# Minibinder replacements against a 4Fe-4S dicluster domain-containing protein

The target is the 4Fe-4S dicluster domain-containing protein from Ellagibacter isourolithinifaciens.

Target sequence: MTGKAMLLDYQWCTGCHSCEVACQMEHGYKDGRSGVVVSTIGPWDLDDGMWQYDNVVNFTNLCDFCAGRAALGKGPSCVQHCQANALKFGDPLELAVEAASGHKKLLIVP

Starting binder sequence: GELIIQVLMKSPEDLLEIFREVPPNIAEVIDIDPNLNSIRIKVKKGYDFEKILRIIERAKRRIARKKGVSLSEVKRELRRYALNKLNQ

In silico complex, binder last:
Amino acid sequence: MTGKAMLLDYQWCTGCHSCEVACQMEHGYKDGRSGVVVSTIGPWDLDDGMWQYDNVVNFTNLCDFCAGRAALGKGPSCVQHCQANALKFGDPLELAVEAASGHKKLLIVP
Amino acid sequence: GELIIQVLMKSPEDLLEIFREVPPNIAEVIDIDPNLNSIRIKVKKGYDFEKILRIIERAKRRIARKKGVSLSEVKRELRRYALNKLNQ
Repeated sequence: MTGKAMLLDYQWCTGCHSCEVACQMEHGYKDGRSGVVVSTIGPWDLDDGMWQYDNVVNFTNLCDFCAGRAALGKGPSCVQHCQANALKFGDPLELAVEAASGHKKLLIVP
Repeated sequence: GELIIQVLMKSPEDLLEIFREVPPNIAEVIDIDPNLNSIRIKVKKGYDFEKILRIIERAKRRIARKKGVSLSEVKRELRRYALNKLNQ
């Protein structure tokens, strides 16, 4: 494995959009473009009396996983600014093991 | 739980190589989105995660060296995949 991967654990995402702002500031986007976008699912009742309310972080084609920051030894700006710790960036195999350990986790391979 | 991998590509034609490389006994392609240039793969718990990750990495390297699958061919193959999934 020569690359890095992103882990999204969206059970912790609060929907605060800080990752979007961090991406926009890092790359100088001005017109609402972003490498990350947060979507809200719900809130609504499920058939069995359970409740769905989730916030999910999506990566767009503008995301370069902060290659410029990586050249300076830094991690992605969205990861640094996620106070809920819903995003991790690192070794693909280590993150794959973590992603498989529970629910609402996605391994994202650039 | 099960490992779900979302592979991000730079163009829709790149999705064909990843789709063709997924071994059906280890993992299942559960979604292909040509608008986001992404493919989602579900790997069953207990299978060798390093193997599927290496398959994905190898396919991405091959795509980076290779060019020439037309957009029309990519769209045709994705439609065939969708029709096969409906028949399962």

All structures and binding effects described here are computed predictions, not measurements.

Trial 1. Once Leu8→Phe is introduced, the predicted interaction with the target weakens sharply. Leu8, on the binder's first strand, rests against target Phe65 and Ile108 and forms a backbone hydrogen bond with target Val109. The variant has no reliable bound structure, so it is only an inference that the rigid ring is too bulky here. The starting design stays.

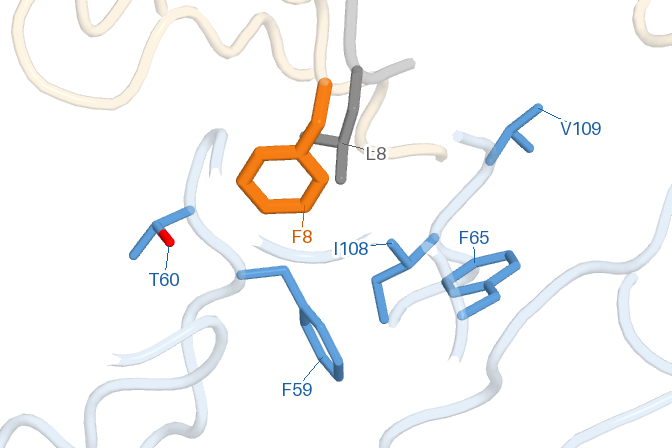
Leu8→Phe, with the old side chain gray, the new one orange, and target Phe59, Thr60, Phe65, Ile108 and Val109 blue. Dashes in these pictures mark polar contacts in a single prediction; the text counts only contacts that most of the models share.

Trial 2. With Ile4→Ser + Leu8→Ile, the binder is expected to bind less avidly. Both first-strand positions keep their backbone hydrogen bonds, but the small, polar serine gives up the contact with target Leu106. Ile8 trades target Phe65 for Phe59 and Asn61, while binder Gln6 gains contact with target Leu106 and Ile108. Either replacement could be responsible, and neither is kept.

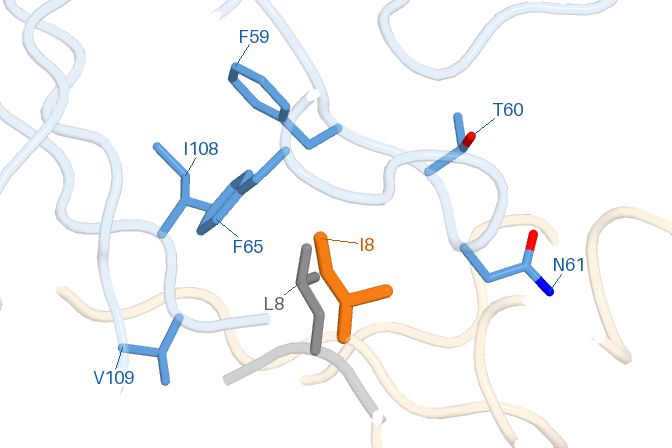
Leu8→Ile among target Phe59, Thr60, Asn61, Phe65, Ile108 and Val109.

Trial 3. The Glu57→Asp variant is predicted to leave the binder better able to bind the target. Glu57, on the second helix, lies against target Met1 and hydrogen-bonds to Thr2. Aspartate has the same charge on a shorter side chain and only grazes those residues, so the contacts do not explain the gain. The replacement is carried forward.

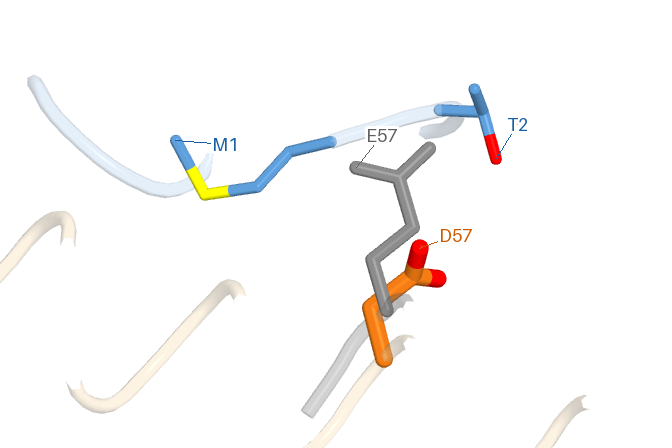
Glu57→Asp beside target Met1 and Thr2.

Trial 4. In the modelled complex, the Asn37→Asp variant binds less favorably than the best design so far. On the binder's third strand, both the old and new residues touch target Asn61 and hydrogen-bond to it. With the contacts unchanged, the penalty may come from partly shielding a charge from water where a neutral amide serves. Asn37 stays.

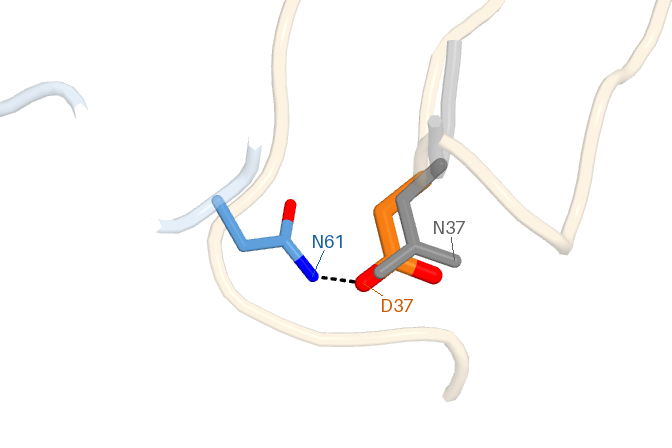
Asn37→Asp next to target Asn61.

Trial 5. Carrying Gln6→Glu + Glu77→Asp, the computed complex appears more stable than that of the best design so far. Glu6 keeps the backbone pairing with target Leu107 and Val109 and adds contact with Ile108. Binder loop position 77 has no lasting contact before or after. Elsewhere, binder Arg40 meets target Leu106, binder Lys75 meets target Pro110, and binder Arg76 hydrogen-bonds to the backbone of target Thr60. Neither replacement can be credited alone, and both are carried forward.

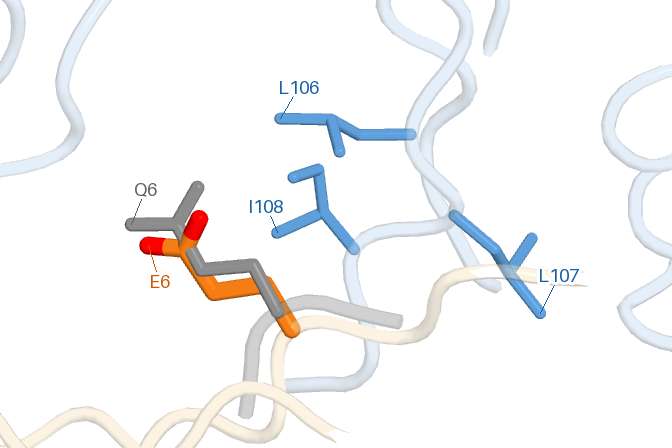
Gln6→Glu alongside target Leu106, Leu107 and Ile108.

Trial 6. Once Leu3→Phe is introduced, the modelled interaction becomes much weaker. Leu3, on the first strand, sits against Ala96 and Ala99 of a target helix. Phenylalanine keeps Ala99 but leaves Ala96 for target Ala100 and Leu107, and binder Glu6 takes over from Arg40 against target Leu106. The larger ring may disturb how the strand is seated. Leu3 stays.

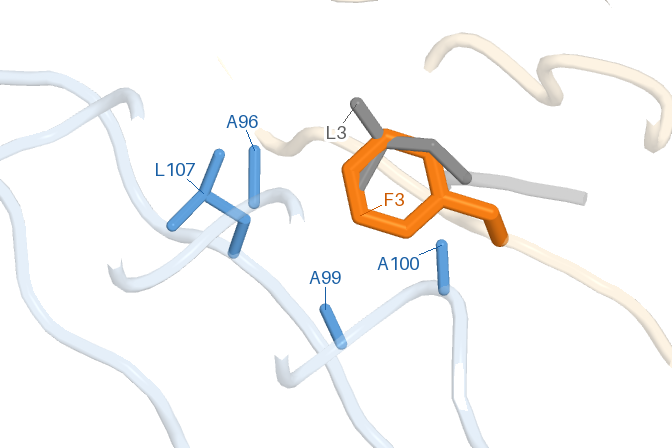
Leu3→Phe with target Ala96, Ala99, Ala100 and Leu107.

Trial 7. With Glu2→Trp, the binder is expected to bind about as well as before. Either side chain at this loop position only brushes target Ala99 and Ala100, which suggests that the large indole finds little surface to cover. Binder Tyr81 loses contact with target Gly68 at no evident cost. The replacement is not kept.

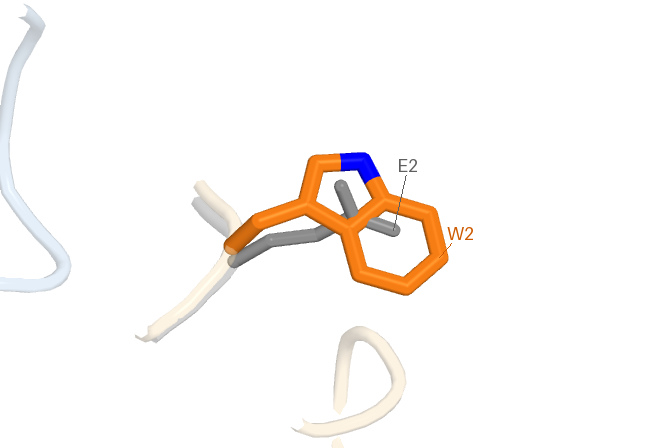
Glu2→Trp, with no target residue near enough to be drawn.

Trial 8. The Arg76→Met variant is predicted to leave the binder far less able to bind the target. From a binder loop, Arg76 hydrogen-bonds to target Asn61 and the Thr60 backbone while lying against Phe65 and Pro110. The variant cannot be placed on the target with confidence. Methionine is long and flexible but lacks arginine's hydrogen-bond donors and positive charge, which probably matter here. Arg76 stays.

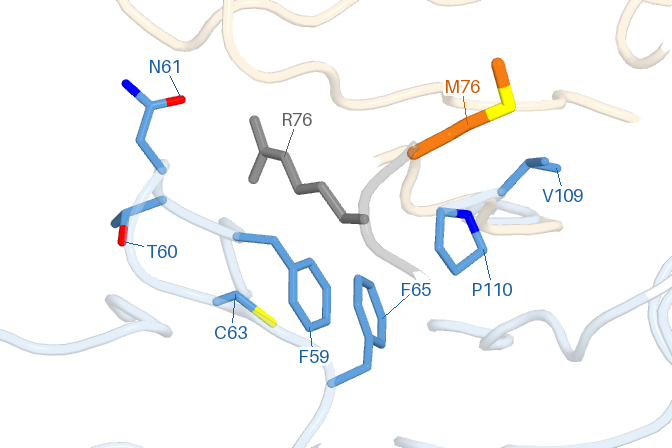
Arg76→Met laid onto the earlier design's pose, with target residues including Thr60, Asn61, Phe65 and Pro110.

Trial 9. In the modelled complex, the Glu50→Lys variant binds more favorably than the best design so far. This second-helix position touches target Leu93 with either side chain. Binder Leu78 loses contact with target Phe65, and binder Tyr81 with target Ala67 and Gly68, so the contacts offer no clear reason for the gain. A positive charge may better suit the acidic residues in the target's sequence around Leu93, although no salt bridge appears. Lys50 is carried forward.

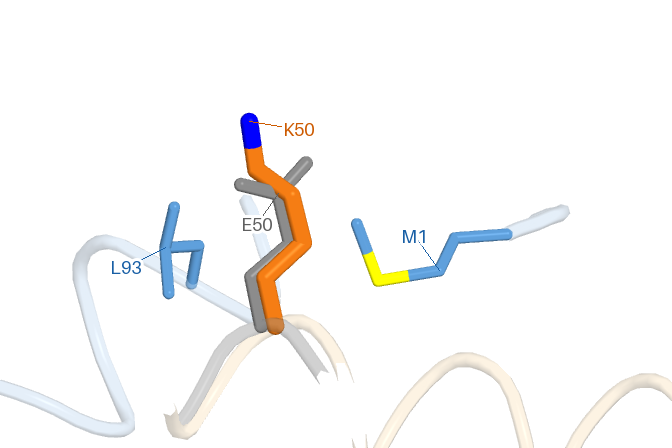
Glu50→Lys near target Met1 and Leu93.

Trial 10. Carrying Arg76→Glu + Asp77→Asn, the computed complex appears far less stable than that of the best design so far. Arg76's contacts with target Thr60, Asn61, Phe65 and Pro110 vanish, as does the contact Asp77 now makes with Pro110. Neither new residue holds on to the target. Binder Met9 replaces Asn35 in a backbone hydrogen bond to target Asn61, and binder Leu36 reaches target Asn58. Losing the arginine is a plausible cause, given trial 8, but the effects are not separated. Both replacements are dropped.

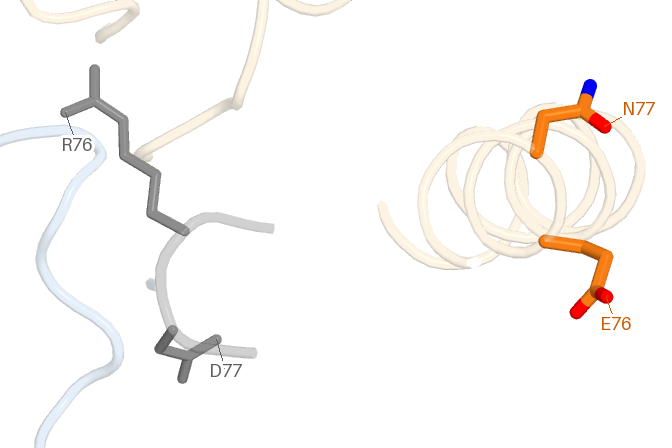
Arg76→Glu + Asp77→Asn, with the old binder laid onto the new pose and no target residue close enough to draw.

Trial 11. Once Leu8→Ile + Phe49→His is introduced, the predicted interaction weakens greatly. Leu8 nestles among target Phe59, Phe65 and Ile108, while Phe49, on the binder's second helix, covers target Ala96, Val97 and Ala100. No dependable bound arrangement emerges for the variant. Isoleucine's different branching and histidine's polarity could each fit these nonpolar patches poorly. Neither is kept.

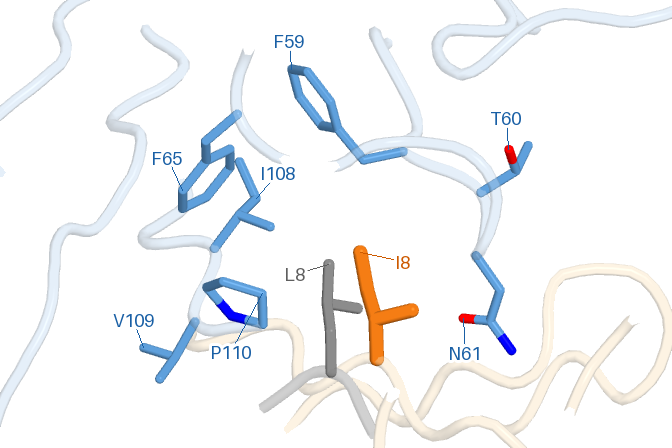
Leu8→Ile with target residues including Phe59, Asn61, Phe65 and Ile108.

Trial 12. With Val7→Leu, the binder is expected to bind much less avidly. Val7, on the first strand, scarcely reaches target Val109. Leucine makes fuller contact, but binder Arg61 loses its hydrogen bond to target Thr2. The extra bulk may shift the neighboring structure, and valine's β-branched shape generally suits a strand better. Val7 stays.

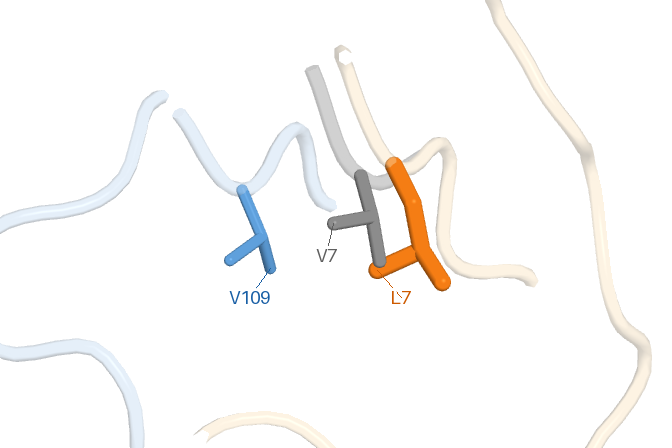
Val7→Leu beside target Val109.

Trial 13. The Lys60→Glu variant is predicted to leave the binder far less able to bind the target. Lys60, on the second helix, hydrogen-bonds to the backbone of target Pro110, the last residue of the chain shown. The variant's position on the target is uncertain. Glutamate cannot donate that bond and may be repelled by the terminal carboxylate. Lys60 stays.

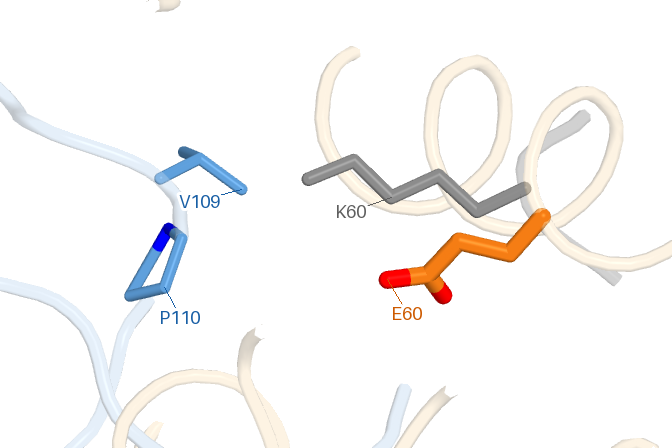
Lys60→Glu laid onto the earlier design's pose, with target Val109 and Pro110.

Trial 14. In the modelled complex, the Phe49→Met variant binds less favorably than the best design so far. Methionine still touches target Ala96, Val97 and Ala100, while binder Arg76 loses its hydrogen bond to target Asn61. A flat, rigid ring may cover these small side chains better than a flexible chain does. Phe49 stays.

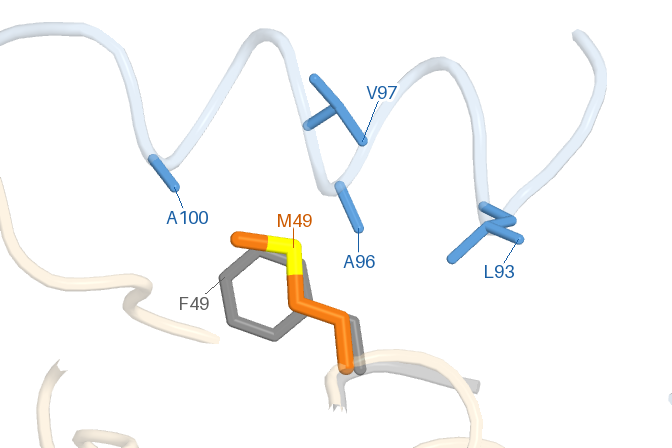
Phe49→Met with target Leu93, Ala96, Val97 and Ala100.

Trial 15. Carrying Asn35→Gln + Arg76→Phe, the computed complex appears much less stable than that of the best design so far. Beforehand, binder loop residue Asn35 makes a backbone hydrogen bond to target Asn61, and Arg76 engages target Thr60, Asn61, Phe65 and Pro110. The variant yields no trustworthy bound structure. Phenylalanine, like methionine and glutamate, lacks arginine's charge and donor groups, a likely cause, although Gln35 may contribute. Both replacements are dropped.

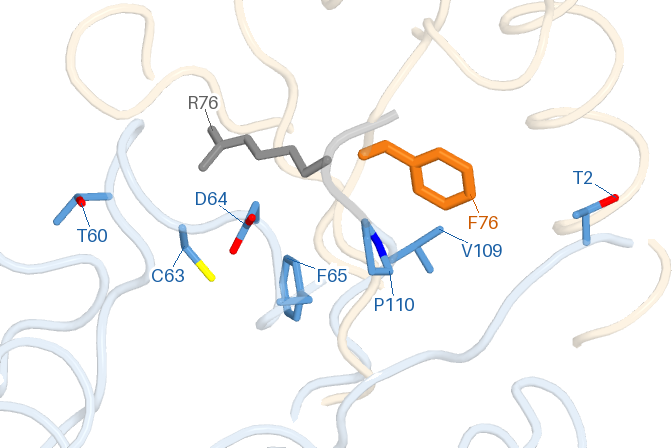
Arg76→Phe laid onto the earlier design's pose, with target residues including Thr60, Asp64, Phe65 and Pro110.

Trial 16. Once Asp77→Lys is introduced, the predicted interaction weakens. Asp77 rests against target Pro110, whereas lysine finds no consistent partner. Binder Arg76 loses its bond to the target Thr60 backbone, and binder Arg61 its bond to target Thr2. As in trial 10, binder Met9 replaces Asn35 at target Asn61, and binder Leu36 meets target Asn58. The charge reversal may unsettle the loop that presents Arg76. Asp77 stays.

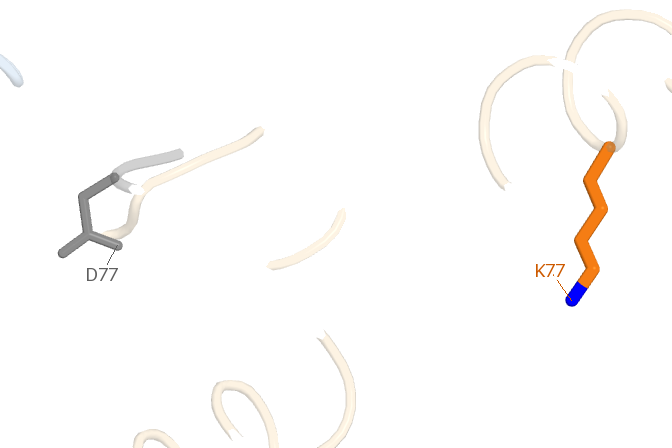
Asp77→Lys, with the old binder laid onto the new pose and no target residue near enough to show.

Trial 17. With Ile5→Val + Lys75→Asp, the binder is expected to bind far less avidly. On the first strand, the smaller valine still touches target Leu107 and Val109. In the loop, Lys75's hydrogen bond to the target Thr2 backbone is lost, and aspartate only skims target Pro110. Binder Leu53 also leaves target Met1, and binder Arg61 loses its bond to Thr2. This suggests a loosened hold on the target's N-terminus, though neither replacement is tested alone. Neither is kept.

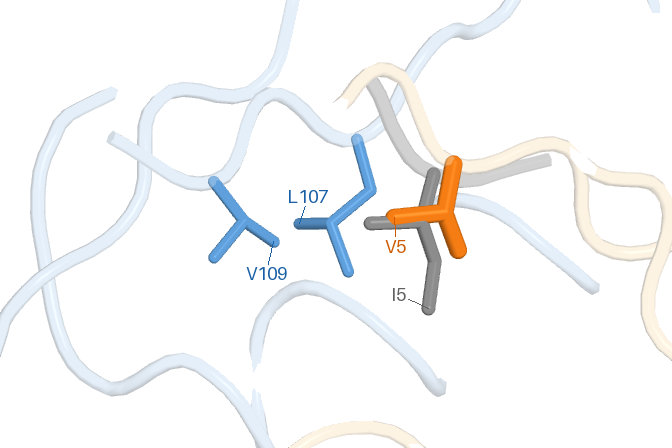
Ile5→Val next to target Leu107 and Val109.

The best design overall comes from trial 9 and carries Gln6→Glu + Glu50→Lys + Glu57→Asp + Glu77→Asp. It is predicted to bind far better than the starting design, and its interface is modelled with confidence.

Final binder sequence: GELIIEVLMKSPEDLLEIFREVPPNIAEVIDIDPNLNSIRIKVKKGYDFKKILRIIDRAKRRIARKKGVSLSEVKRDLRRYALNKLNQ

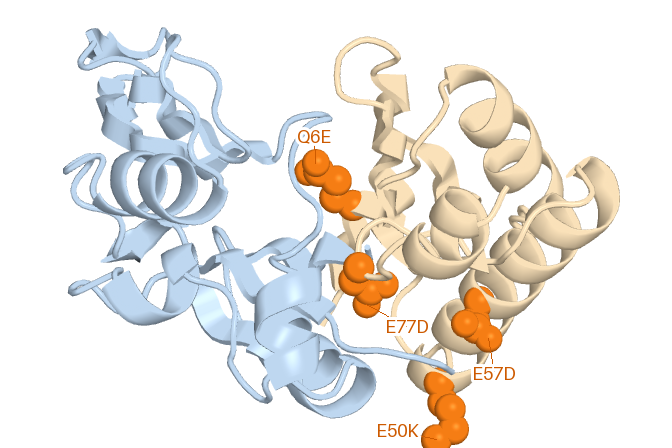
The whole final complex, with the target pale blue, the binder pale orange and the side chains that differ from the start as orange spheres.

The predictions favor a binder whose first strand pairs with the backbone of target Leu107 and Val109 through positions 4, 6 and 8. Aliphatic side chains suit this strand: Leu3 against target Ala96 and Ala99, Ile4 against Leu106, Ile5 against Leu107 and Val109, and Leu8 among Phe59, Phe65 and Ile108. On the binder's second helix, aromatic Phe49 and aliphatic Leu53 cover the target helix running from Pro92 to Ala100.

Around this core, the predictions favor positively charged hydrogen-bond donors on the binder: Arg76 for target Thr60 and Asn61, Lys60 for target Pro110, and probably Lys75 and Arg61 for target Thr2. They also favor neutral Asn37, Lys50, Glu6 together with Asp77, and the short Asp57, which in the final model touches target Met1 and bonds to the Thr2 backbone. They disfavor the bulkier side chains tried at binder positions 3, 7 and 8, acids at 37 and 60, methionine at 49, lysine at 77, and giving up Arg76.